# Reading a Binding Site on a DUF4878 Domain-Containing Protein

Our target is a DUF4878 domain-containing protein from Saccharibacillus, and the sequence shown may be one domain of it. The binder is a small designed protein of 89 residues, built largely from helices.

Target sequence: MPKKIQVTFIALCTVMTLAACADRPEAAAPPATSSAAPAASAAPQPEQTAAPAMTTGVEIDWEDIDSPLWEEDMRGPLEAALHAIVDKDAKALNGALSPDAAGIFEYMLENDYKFEEIDDVHAEAGRVLVPVGSELALNGETPREVEVTFYFEQDGAGIWRIVSID

Starting binder sequence: ELKELLRRILGPFIRRQPFGRVVIRAAIRLVEDYPDITEEELRQAVAFADAVAEAIAEADPDVDFDSSEFKDEFRRLMRAYLERLRRRR

Computed backbone of the complex, before any changes:
């Protein structure tokens, strides 16, 4: 990816200006109109995106994970979270996360995922990071490859919990 | 609690395609990096993240906002913004 430095410089110049002047709220949004006179036509909605362009699912070879940081106890929460995301099941997702993370990551459910492999498991700042190679489709857009990283910590009883997703 | 603050501030971005997730990720990471962040600081950071993501998309339509490289660089930018904001209080 060339040119990242140039994008960073442009953004930095803009930031300095905004940071110096942007301490007032922009709360004076104009009120929404009340123009309800035309009855909304209840036209049948074509389901042009009823079938996703991408097959979704969890297609991970759990036995093929080769890392000294990977522990069998991590599979349960991870597999539950991945299926919850694929199934767009907020209750299941929140149940698979630590209590402190529950309710924060429901925004992911707006998109379609296919989870394909566990990438390089590594440690950062007292956490074990489990990157999951995936495909992502945004509202019927062309699928793209992404890496979704699940952050694990052990709780006070030594149980692995997902504490964040990136 | 920081979780409730995140929900209240980030609600408008949940369905804001295509870049709402960029703002949400940035805010979540920032709260994790700075657990002492205040509501005002987070609101300013979210506004900054929104403006920067829009500017980057306009300047480089081919940028991959979901790549690890972008996520890391955006996280560093957000940290730098907050540090600068705190120095100028």
């Amino acid at each position: 990816m060339p040119k990242k430095i140039q994008v960073t410089f442009i953004a930095l110049c803009t930031v300095m200006t905004l940071a110096a002047c942007a301490d007032r709220p922009e709360a004076a949004a104009p009120p929404a109109t009340s123009s309800a006179a035309p009855a909304a036509s209840a036209a049948p909605q074509p389901e042009q995106t009823a079938a996703p362009a991408m097959t979704t699912g969890v297609e991970i070879d759990w036995e093929d994970i080769d890392s000294p940081l990977w522990e069998e106890d991590m599979r349960g929460p991870l597999e539950a979270a991945l299926h919850a995301i694929v199934d767009k099941d907020a209750k299941a997702l929140n149940g698979a996360l630590s209590p402190d993370a529950a309710g924060i990551f429901e925004y992911m459910l707006e998109n379609d995922y296919k989870f394909e492999e566990i990438d390089d498991v590594h440690a950062e700042a007292g956490r074990v990071l489990v990157p999951v190679g995936s495909e992502l489709a945004l509202n019927g857009e062309t699928p793209r490859e992404v890496e979704v990283t699940f952050y694990f910590e052990q709780d006070g009883a030594g149980i692995w919990r997902i504490v964040s997703i990136d | 609690e920081l979780k409730e603050l995140l929900r209240r501030i980030l609600g408008p971005f949940i369905r804001r395609q295509p870049f709402g997730r960029v703002v949400i990720r940035a805010a979540i990471r920032l709260v994790e990096d700075y657990p002492d962040i205040t509501e005002e600081e987070l609101r300013q950071a979210v506004a900054f993240a929104d403006a920067v993501a829009e500017a980057i998309a306009e300047a480089d339509p081919d940028v991959d906002f979901d790549s690890s490289e972008f996520k890391d660089e955006f996280r560093r930018l957000m940290r730098a913004y907050l540090e600068r904001l705190r120095r100028r209080r």

The site on the target is mixed in character. One helix offers Glu106, Tyr107 and Glu110, with Ile104 and Phe105 leading into it. Strands add the positive Arg127 and Arg144, the negative Glu147 and Asp166, and the greasy Leu136. Near the start of the chain, Ile5, Phe9 and Leu12 form a second greasy patch. What should a binder place against each part?

We change the binder one step at a time, always working from the parent sequence, meaning the best design so far. A mutation is kept only if the new design ranks higher. Every structure and every better-or-worse call here comes from computation, and no experiment has confirmed any of them.

## 1. R15N + R25H

Binder residue 15 sits in the loop after helix 1, and residue 25 lies in helix 2. What happens when both arginines give way to smaller polar side chains?

Prediction: R15N + R25H ranks far lower than the parent sequence, which stays as it is. In the parent, Arg15 packs against target Glu110 and forms a salt bridge with it, while Arg25 only grazes Tyr107 and Asp166. With both mutations, the model no longer settles on a reliable docked arrangement, so no new contacts can be read. Asparagine is neutral and histidine mostly so, and the lost positive charge may matter beside these acidic residues. The two mutations come together, so neither can be blamed alone.

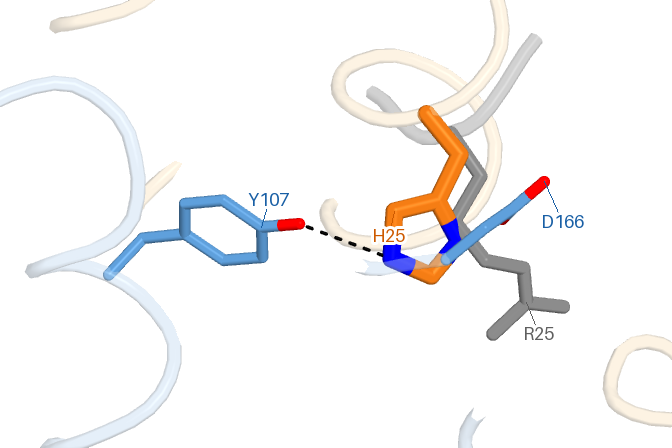
Close-up of R25H with target residues Tyr107 and Asp166; the old side chain is gray, the new one orange and the target's residues blue. These views use one predicted model apiece and draw its polar contacts as dashes; a bond that most other predictions lack is treated as absent in the text.

## 2. R15K + I24D

Now residue 15 keeps its positive charge as lysine, while Ile24, in helix 2, becomes a negative aspartate. Does the pair hold?

Prediction: R15K + I24D is expected to be a much weaker binder, and the parent sequence is unchanged. Before the step, Arg15 holds Glu110 and Ile24 packs against Tyr107. Afterward the docked arrangement is again too uncertain to interpret. A plausible reason is that aspartate swaps a greasy side chain for a charged one against an aromatic ring. Still, the step does not separate that mutation from the change at residue 15.

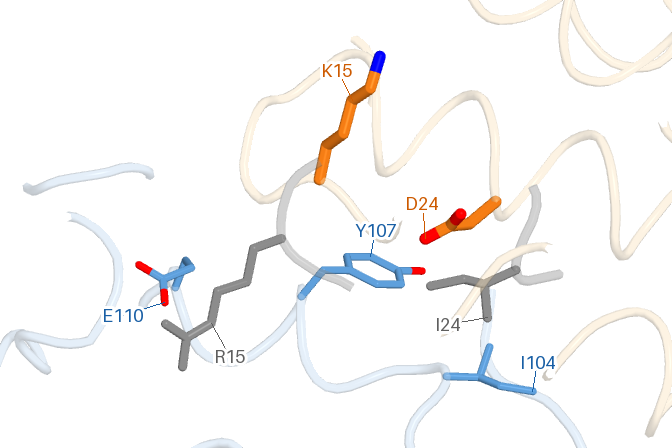
Close-up of I24D and R15K with target residues Ile104, Tyr107 and Glu110.

## 3. R21P

Arg21 sits near the start of helix 2. It is a long, charged residue; proline is compact and rigid. Can the site spare the arginine?

Prediction: R21P scores far below the parent sequence, so arginine stays. Arg21 packs against target Tyr107 and Leu138, although it also lies close to Arg144, which carries the same charge. Pro21 keeps no steady contact with the target, and the whole binder shifts. Relief from the like charge evidently does not make up for the rest. The likely cost is the long side chain that covers Tyr107 and Leu138.

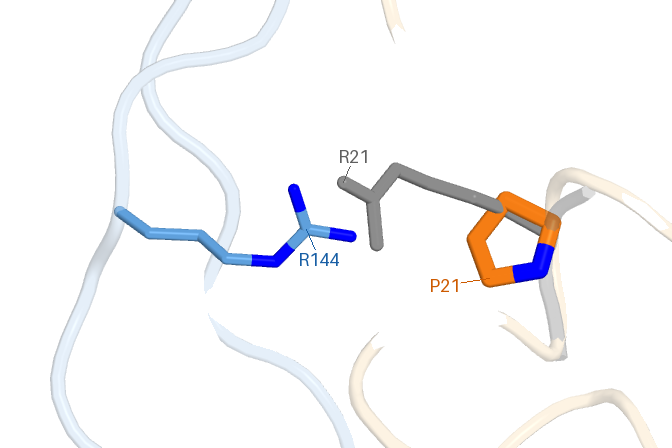
Close-up of R21P, with the old binder laid onto the new pose and target residue Arg144 drawn.

## 4. E32P

Further along helix 2 is Glu32, a negative residue. What if proline takes its place?

Prediction: a loss. E32P ranks lower than the parent sequence and is not kept. Glu32 forms a salt bridge with target Arg127 and a hydrogen bond with Ser164; Pro32 merely brushes Ala125 and Arg127. The binder moves, and its Lys3 gives up hydrogen bonds to the backbone of Pro99 and Ala102, along with its packing on Ile104. There are gains too: Lys3 pairs with Glu153, Arg7 hydrogen-bonds to the backbone of Asp100, and Gln17 packs on Tyr107. These do not rescue the ranking, perhaps because proline has no charge to offer Arg127.

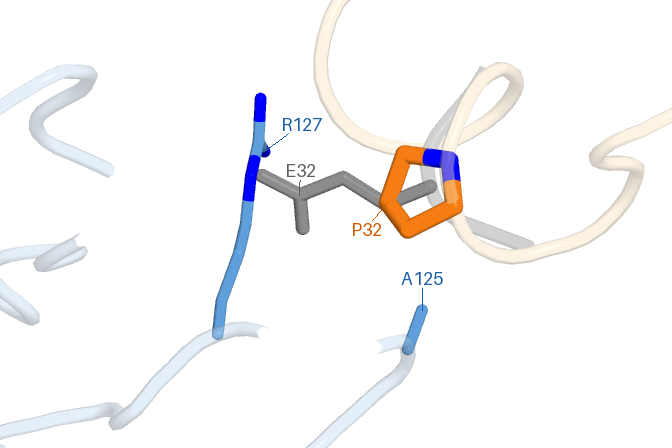
Close-up of E32P, with the old binder laid onto the new pose and target residues Ala125 and Arg127 drawn.

## 5. E32L

Perhaps proline is simply a poor guest in a helix. Leucine is comfortable there, so does it do better at residue 32?

Prediction: E32L also scores below the parent sequence, and glutamate remains. The salt bridge to Arg127 and the hydrogen bond to Ser164 disappear. What remains is a hydrogen bond from the binder's own backbone at Leu32 to Arg127, which the leucine side chain does not make. Elsewhere, Arg29 gains a salt bridge with Glu124, but Lys3 loses Ile104, Ile14 loses Tyr107 and Arg15 loses its packing on Glu110. Leucine, like proline, lacks the negative charge that suits Arg127, which is a reasonable explanation for both results.

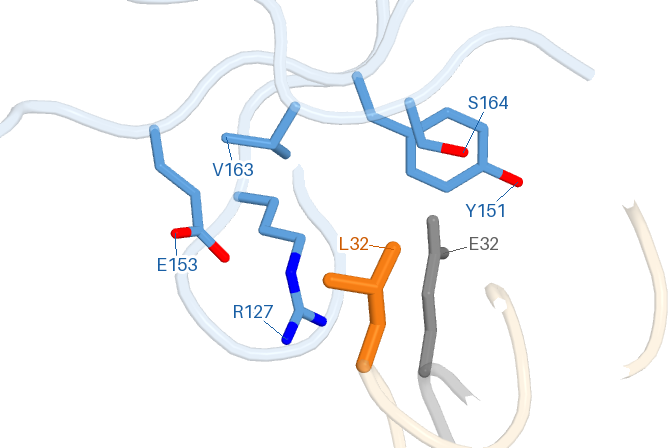
Close-up of E32L with target residues Arg127, Tyr151, Glu153, Val163 and Ser164.

## 6. G11A + I14R

Both residues lie in helix 1. Gly11 has no steady contact with the target, while Ile14 packs against Tyr107 and Glu110. Should a greasy residue here become a positive one?

Prediction: G11A + I14R is expected to be a stronger binder, and both mutations carry forward. Ala11 still makes no steady contact. Arg14 keeps the packing on Tyr107 and Glu110, adds Glu106, and forms salt bridges with both glutamates. A positive side chain between two negative ones is a likely source of the gain. The alanine may also contribute, since this step does not test the mutations separately.

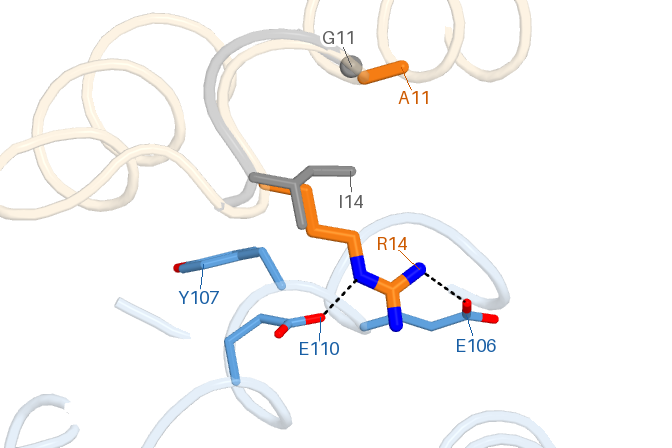
Close-up of I14R and G11A with target residues Glu106, Tyr107 and Glu110.

## 7. E1G

Glu1 is the first residue of the binder, in a loop, and in the current parent it has no steady contact with the target. Does removing its side chain matter?

Prediction: E1G ranks higher, and glycine joins the parent sequence. Gly1 touches the target no more than Glu1 did. The binder shifts, and a salt bridge between its Asp60 and target Lys4 is lost. A lost salt bridge cannot account for a predicted gain, so the contacts leave this result unexplained.

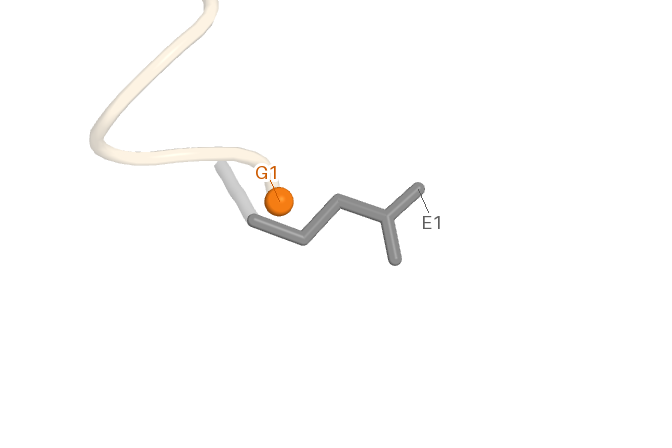
Close-up of E1G, with the old binder laid onto the new pose and no target residue close enough to be drawn.

## 8. R15L

Back to the loop after helix 1, this time with residue 15 changed alone. Leucine is sizeable but uncharged. Is contact with Glu110 enough without charge?

Prediction: R15L is a predicted loss, and arginine is retained. Leu15 still packs against Glu110, but the salt bridge is gone, and the binder's position shifts. Since the packing partner is the same before and after, the missing positive charge is the natural suspect.

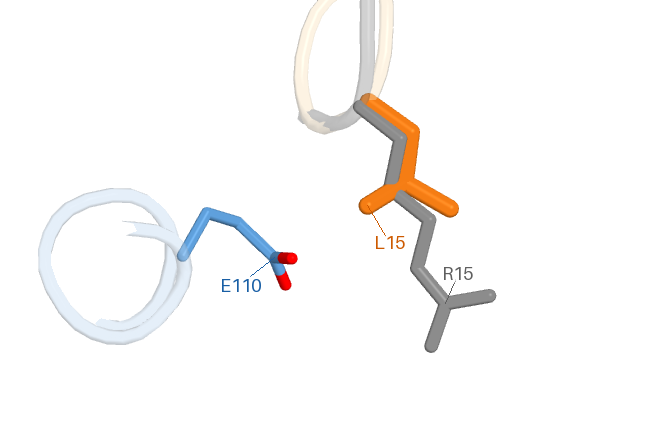
Close-up of R15L with target residue Glu110.

## 9. S68N

Ser68 sits in helix 4, near target Glu147. Asparagine is also polar and uncharged, but larger. Does the extra size help?

Prediction: S68N scores above the parent sequence and is carried forward. Ser68 only skims Glu147 in the parent, whereas Asn68 forms a hydrogen bond with it. The longer polar side chain probably reaches this partner more readily. The binder also shifts, so the new bond may not be the whole story.

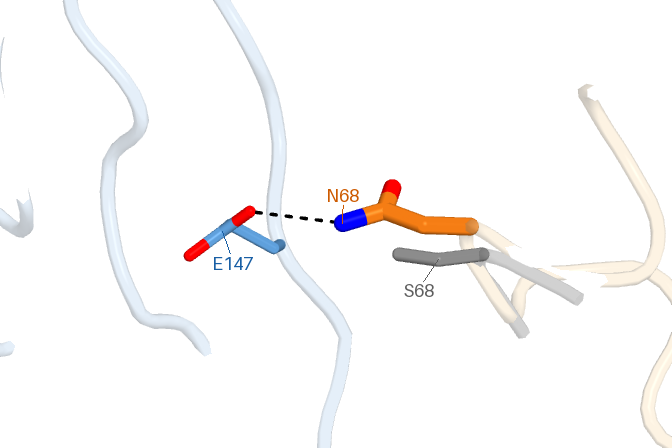
Close-up of S68N with target residue Glu147.

## 10. I28T

Ile28, in helix 2, packs against Ile104 and Phe105. Threonine is a little smaller and more polar. Is that close enough?

Prediction: I28T is expected to be a weaker binder, so isoleucine stays. Thr28 keeps Phe105 but loses Ile104. As the binder shifts, Lys3 drops its hydrogen bonds to the backbone of Pro99 and Ala102, and Arg25 leaves Tyr107. Arg7 gains hydrogen bonds to the backbone of Asp100 and Ala102, without reversing the outcome. Threonine's smaller greasy surface may suit this pocket less well.

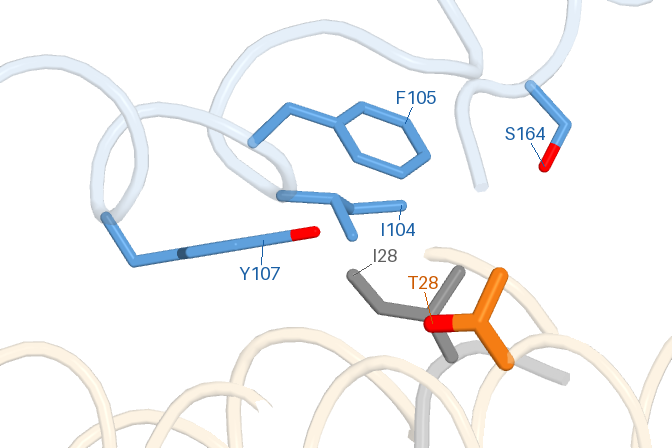
Close-up of I28T with target residues Ile104, Phe105, Tyr107 and Ser164.

## 11. R21P

The parent sequence has changed since this mutation was last tried. Does the newer background tolerate proline at residue 21?

Prediction: R21P ranks lower again, though this time the drop is plain rather than large. Arginine stays. Pro21 now keeps its packing on Tyr107 but loses Leu138. The like charge near Arg144 is gone as well, yet the design does not benefit. As before, the shorter side chain's reduced cover is a plausible cost.

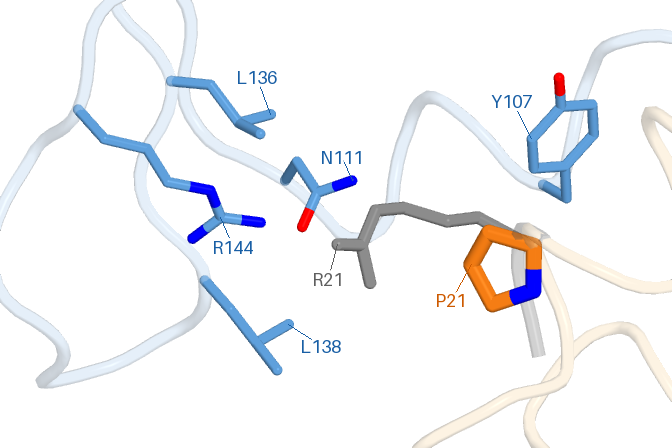
Close-up of R21P with target residues Tyr107, Asn111, Leu136, Leu138 and Arg144.

## 12. R25F

Arg25 packs against Tyr107. An aromatic phenylalanine might seem a fine partner for an aromatic tyrosine. Is it?

Prediction: R25F scores far below the parent sequence and is rejected. The model finds no dependable docked arrangement, so there is no Phe25 contact to examine. The contacts cannot show why, but the loss of positive charge near Asp166 and Glu110 is one possibility.

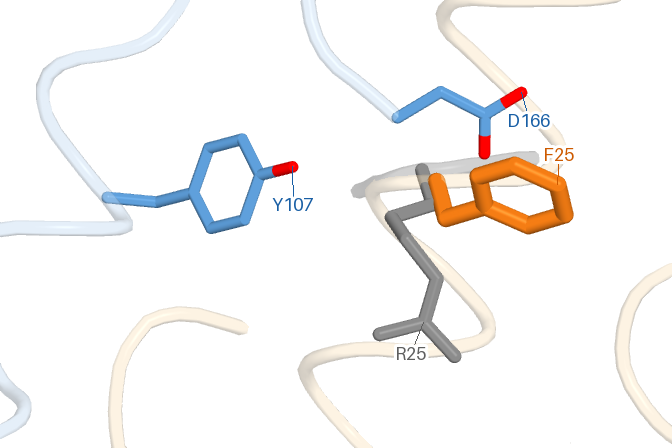
Close-up of R25F with target residues Tyr107 and Asp166.

## 13. I28P

Threonine has been tried at residue 28. What about proline, in the same stretch of helix 2?

Prediction: I28P is a large predicted loss, and the parent sequence stands. Packing on Ile104 and Phe105 vanishes, leaving Pro28 in passing contact with Ser164. The binder shifts: Lys3 loses its backbone hydrogen bonds to Pro99 and Ala102 and its packing on Ile104. New links appear, including Lys3 with Glu153, Arg21 with Glu110, and Arg14 with the backbone of Gly103, but they do not compensate. Proline generally fits poorly within a helix, which may add to the loss of greasy contact.

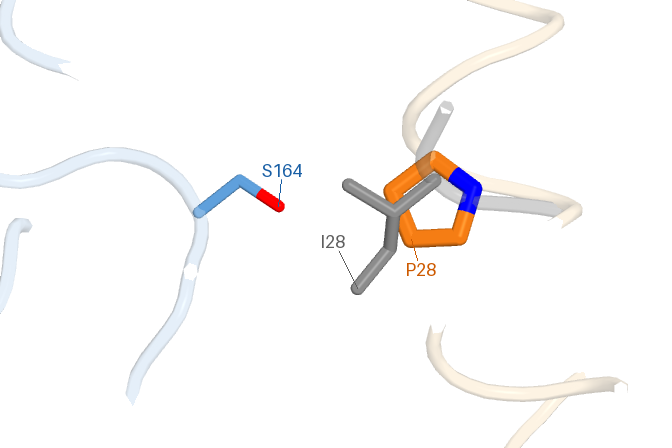
Close-up of I28P, with the old binder laid onto the new pose and target residue Ser164 drawn.

## 14. R21P + A55Q

Proline at residue 21 returns, now paired with a mutation in helix 3, where Ala55 has no steady contact. Can a longer polar residue there offset it?

Prediction: R21P + A55Q is expected to be a weaker binder, and neither mutation is kept. Pro21 again holds Tyr107 without Leu138. Gln55 reaches only the fringes of Leu12 and Met16, and the binder shifts. A polar side chain has little to offer those greasy residues, though the pairing leaves its own effect unresolved.

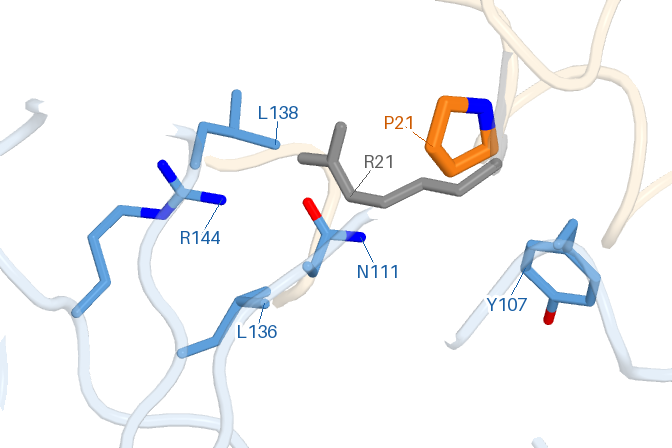
Close-up of R21P with target residues Tyr107, Asn111, Leu136, Leu138 and Arg144.

## 15. A55E

With Arg21 left in place, what does a negative residue at 55 do?

Prediction: essentially no change. A55E ranks level with the parent sequence and is not carried forward. Glu55 packs against Leu12, and other binder residues gain contacts: Phe48 with Met16, Asp60 with Lys4, and Val63 with Ile5. More contact does not mean a better ranking here, perhaps because a charged side chain gains little from greasy Leu12.

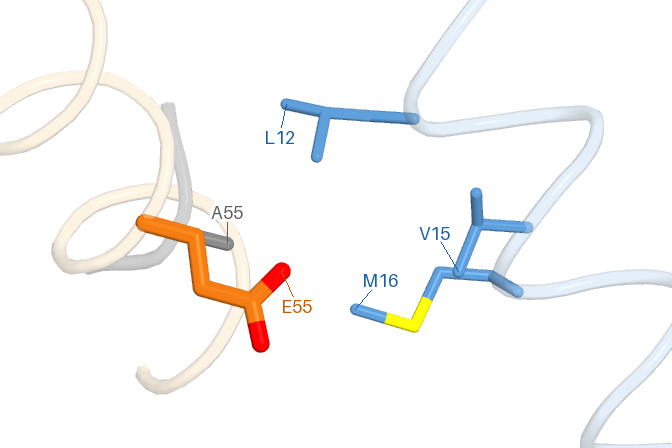
Close-up of A55E with target residues Leu12, Val15 and Met16.

## 16. R15H + F19V

Residue 15 becomes histidine, while nearby Phe19, a loop residue without steady target contact, becomes the smaller valine. Can histidine stand in for arginine?

Prediction: R15H + F19V ranks lower, and the parent sequence is retained. His15 forms a hydrogen bond with Glu110 in place of Arg15's packing and salt bridge. Val19, like Phe19, makes no steady contact, and the binder shifts. Histidine's weaker positive character may be part of the cost, but F19V cannot be excluded.

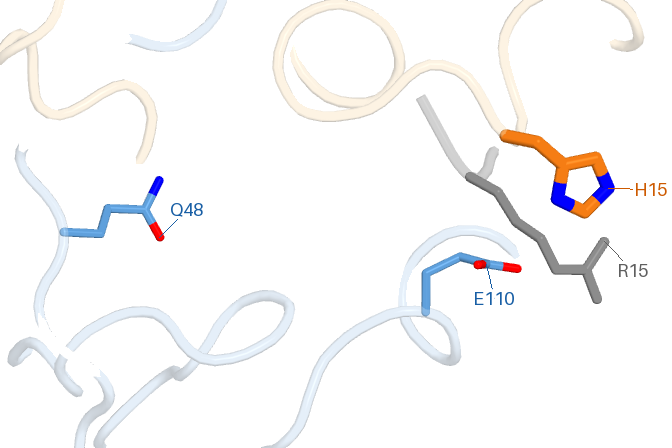
Close-up of R15H with target residues Gln48 and Glu110.

## What this target wants from a binder

The best design is the one reached at step 9, carrying G11A + I14R + E1G + S68N. It ranks far above the starting design.

Final binder sequence: GLKELLRRILAPFRRRQPFGRVVIRAAIRLVEDYPDITEEELRQAVAFADAVAEAIAEADPDVDFDSNEFKDEFRRLMRAYLERLRRRR

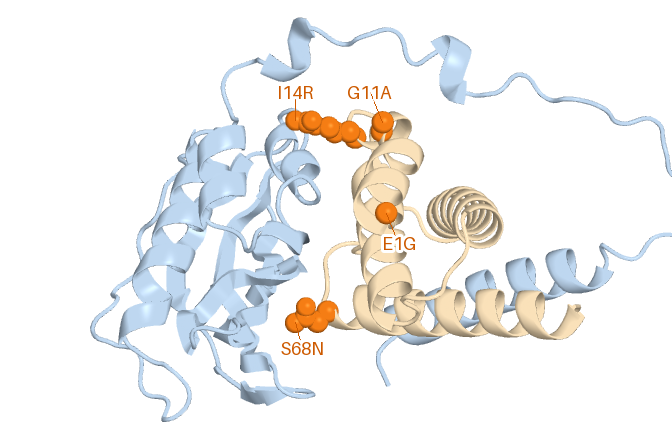
The whole final complex, with the target pale blue, the binder pale orange and the side chains that differ from the start shown as orange spheres.

The predictions favor positive charge facing the target's acidic helix. Arg15 is the best-supported case: leucine alone costs rank, and every other replacement tried there also loses, though always alongside a second mutation. Arg14 appears to suit Glu106 and Glu110, with credit shared with G11A. Arg25 also looks important, since phenylalanine alone is a large predicted loss.

Opposite Arg127, the predictions favor a negative side chain. Glu32 outranks both proline and leucine. Near Ile104 and Phe105, they favor a full-sized greasy residue: Ile28 beats threonine plainly and proline by a wide margin. Ile24 probably plays a similar role against Tyr107, but its only test is tied to R15K.

At residue 21, arginine consistently outranks proline, despite sitting near Arg144. Other side chains remain untested there. At residue 68, asparagine is favored for its hydrogen bond to Glu147. Residue 55 seems tolerant of glutamate but gains nothing from it, and the benefit of glycine at residue 1 has no explanation in the contacts.

What should a designer avoid? The predictions advise against proline at residues 21, 28 and 32 of helix 2, against removing the charge at residues 15 and 32, and against assuming that added contacts elsewhere will repay a lost key one.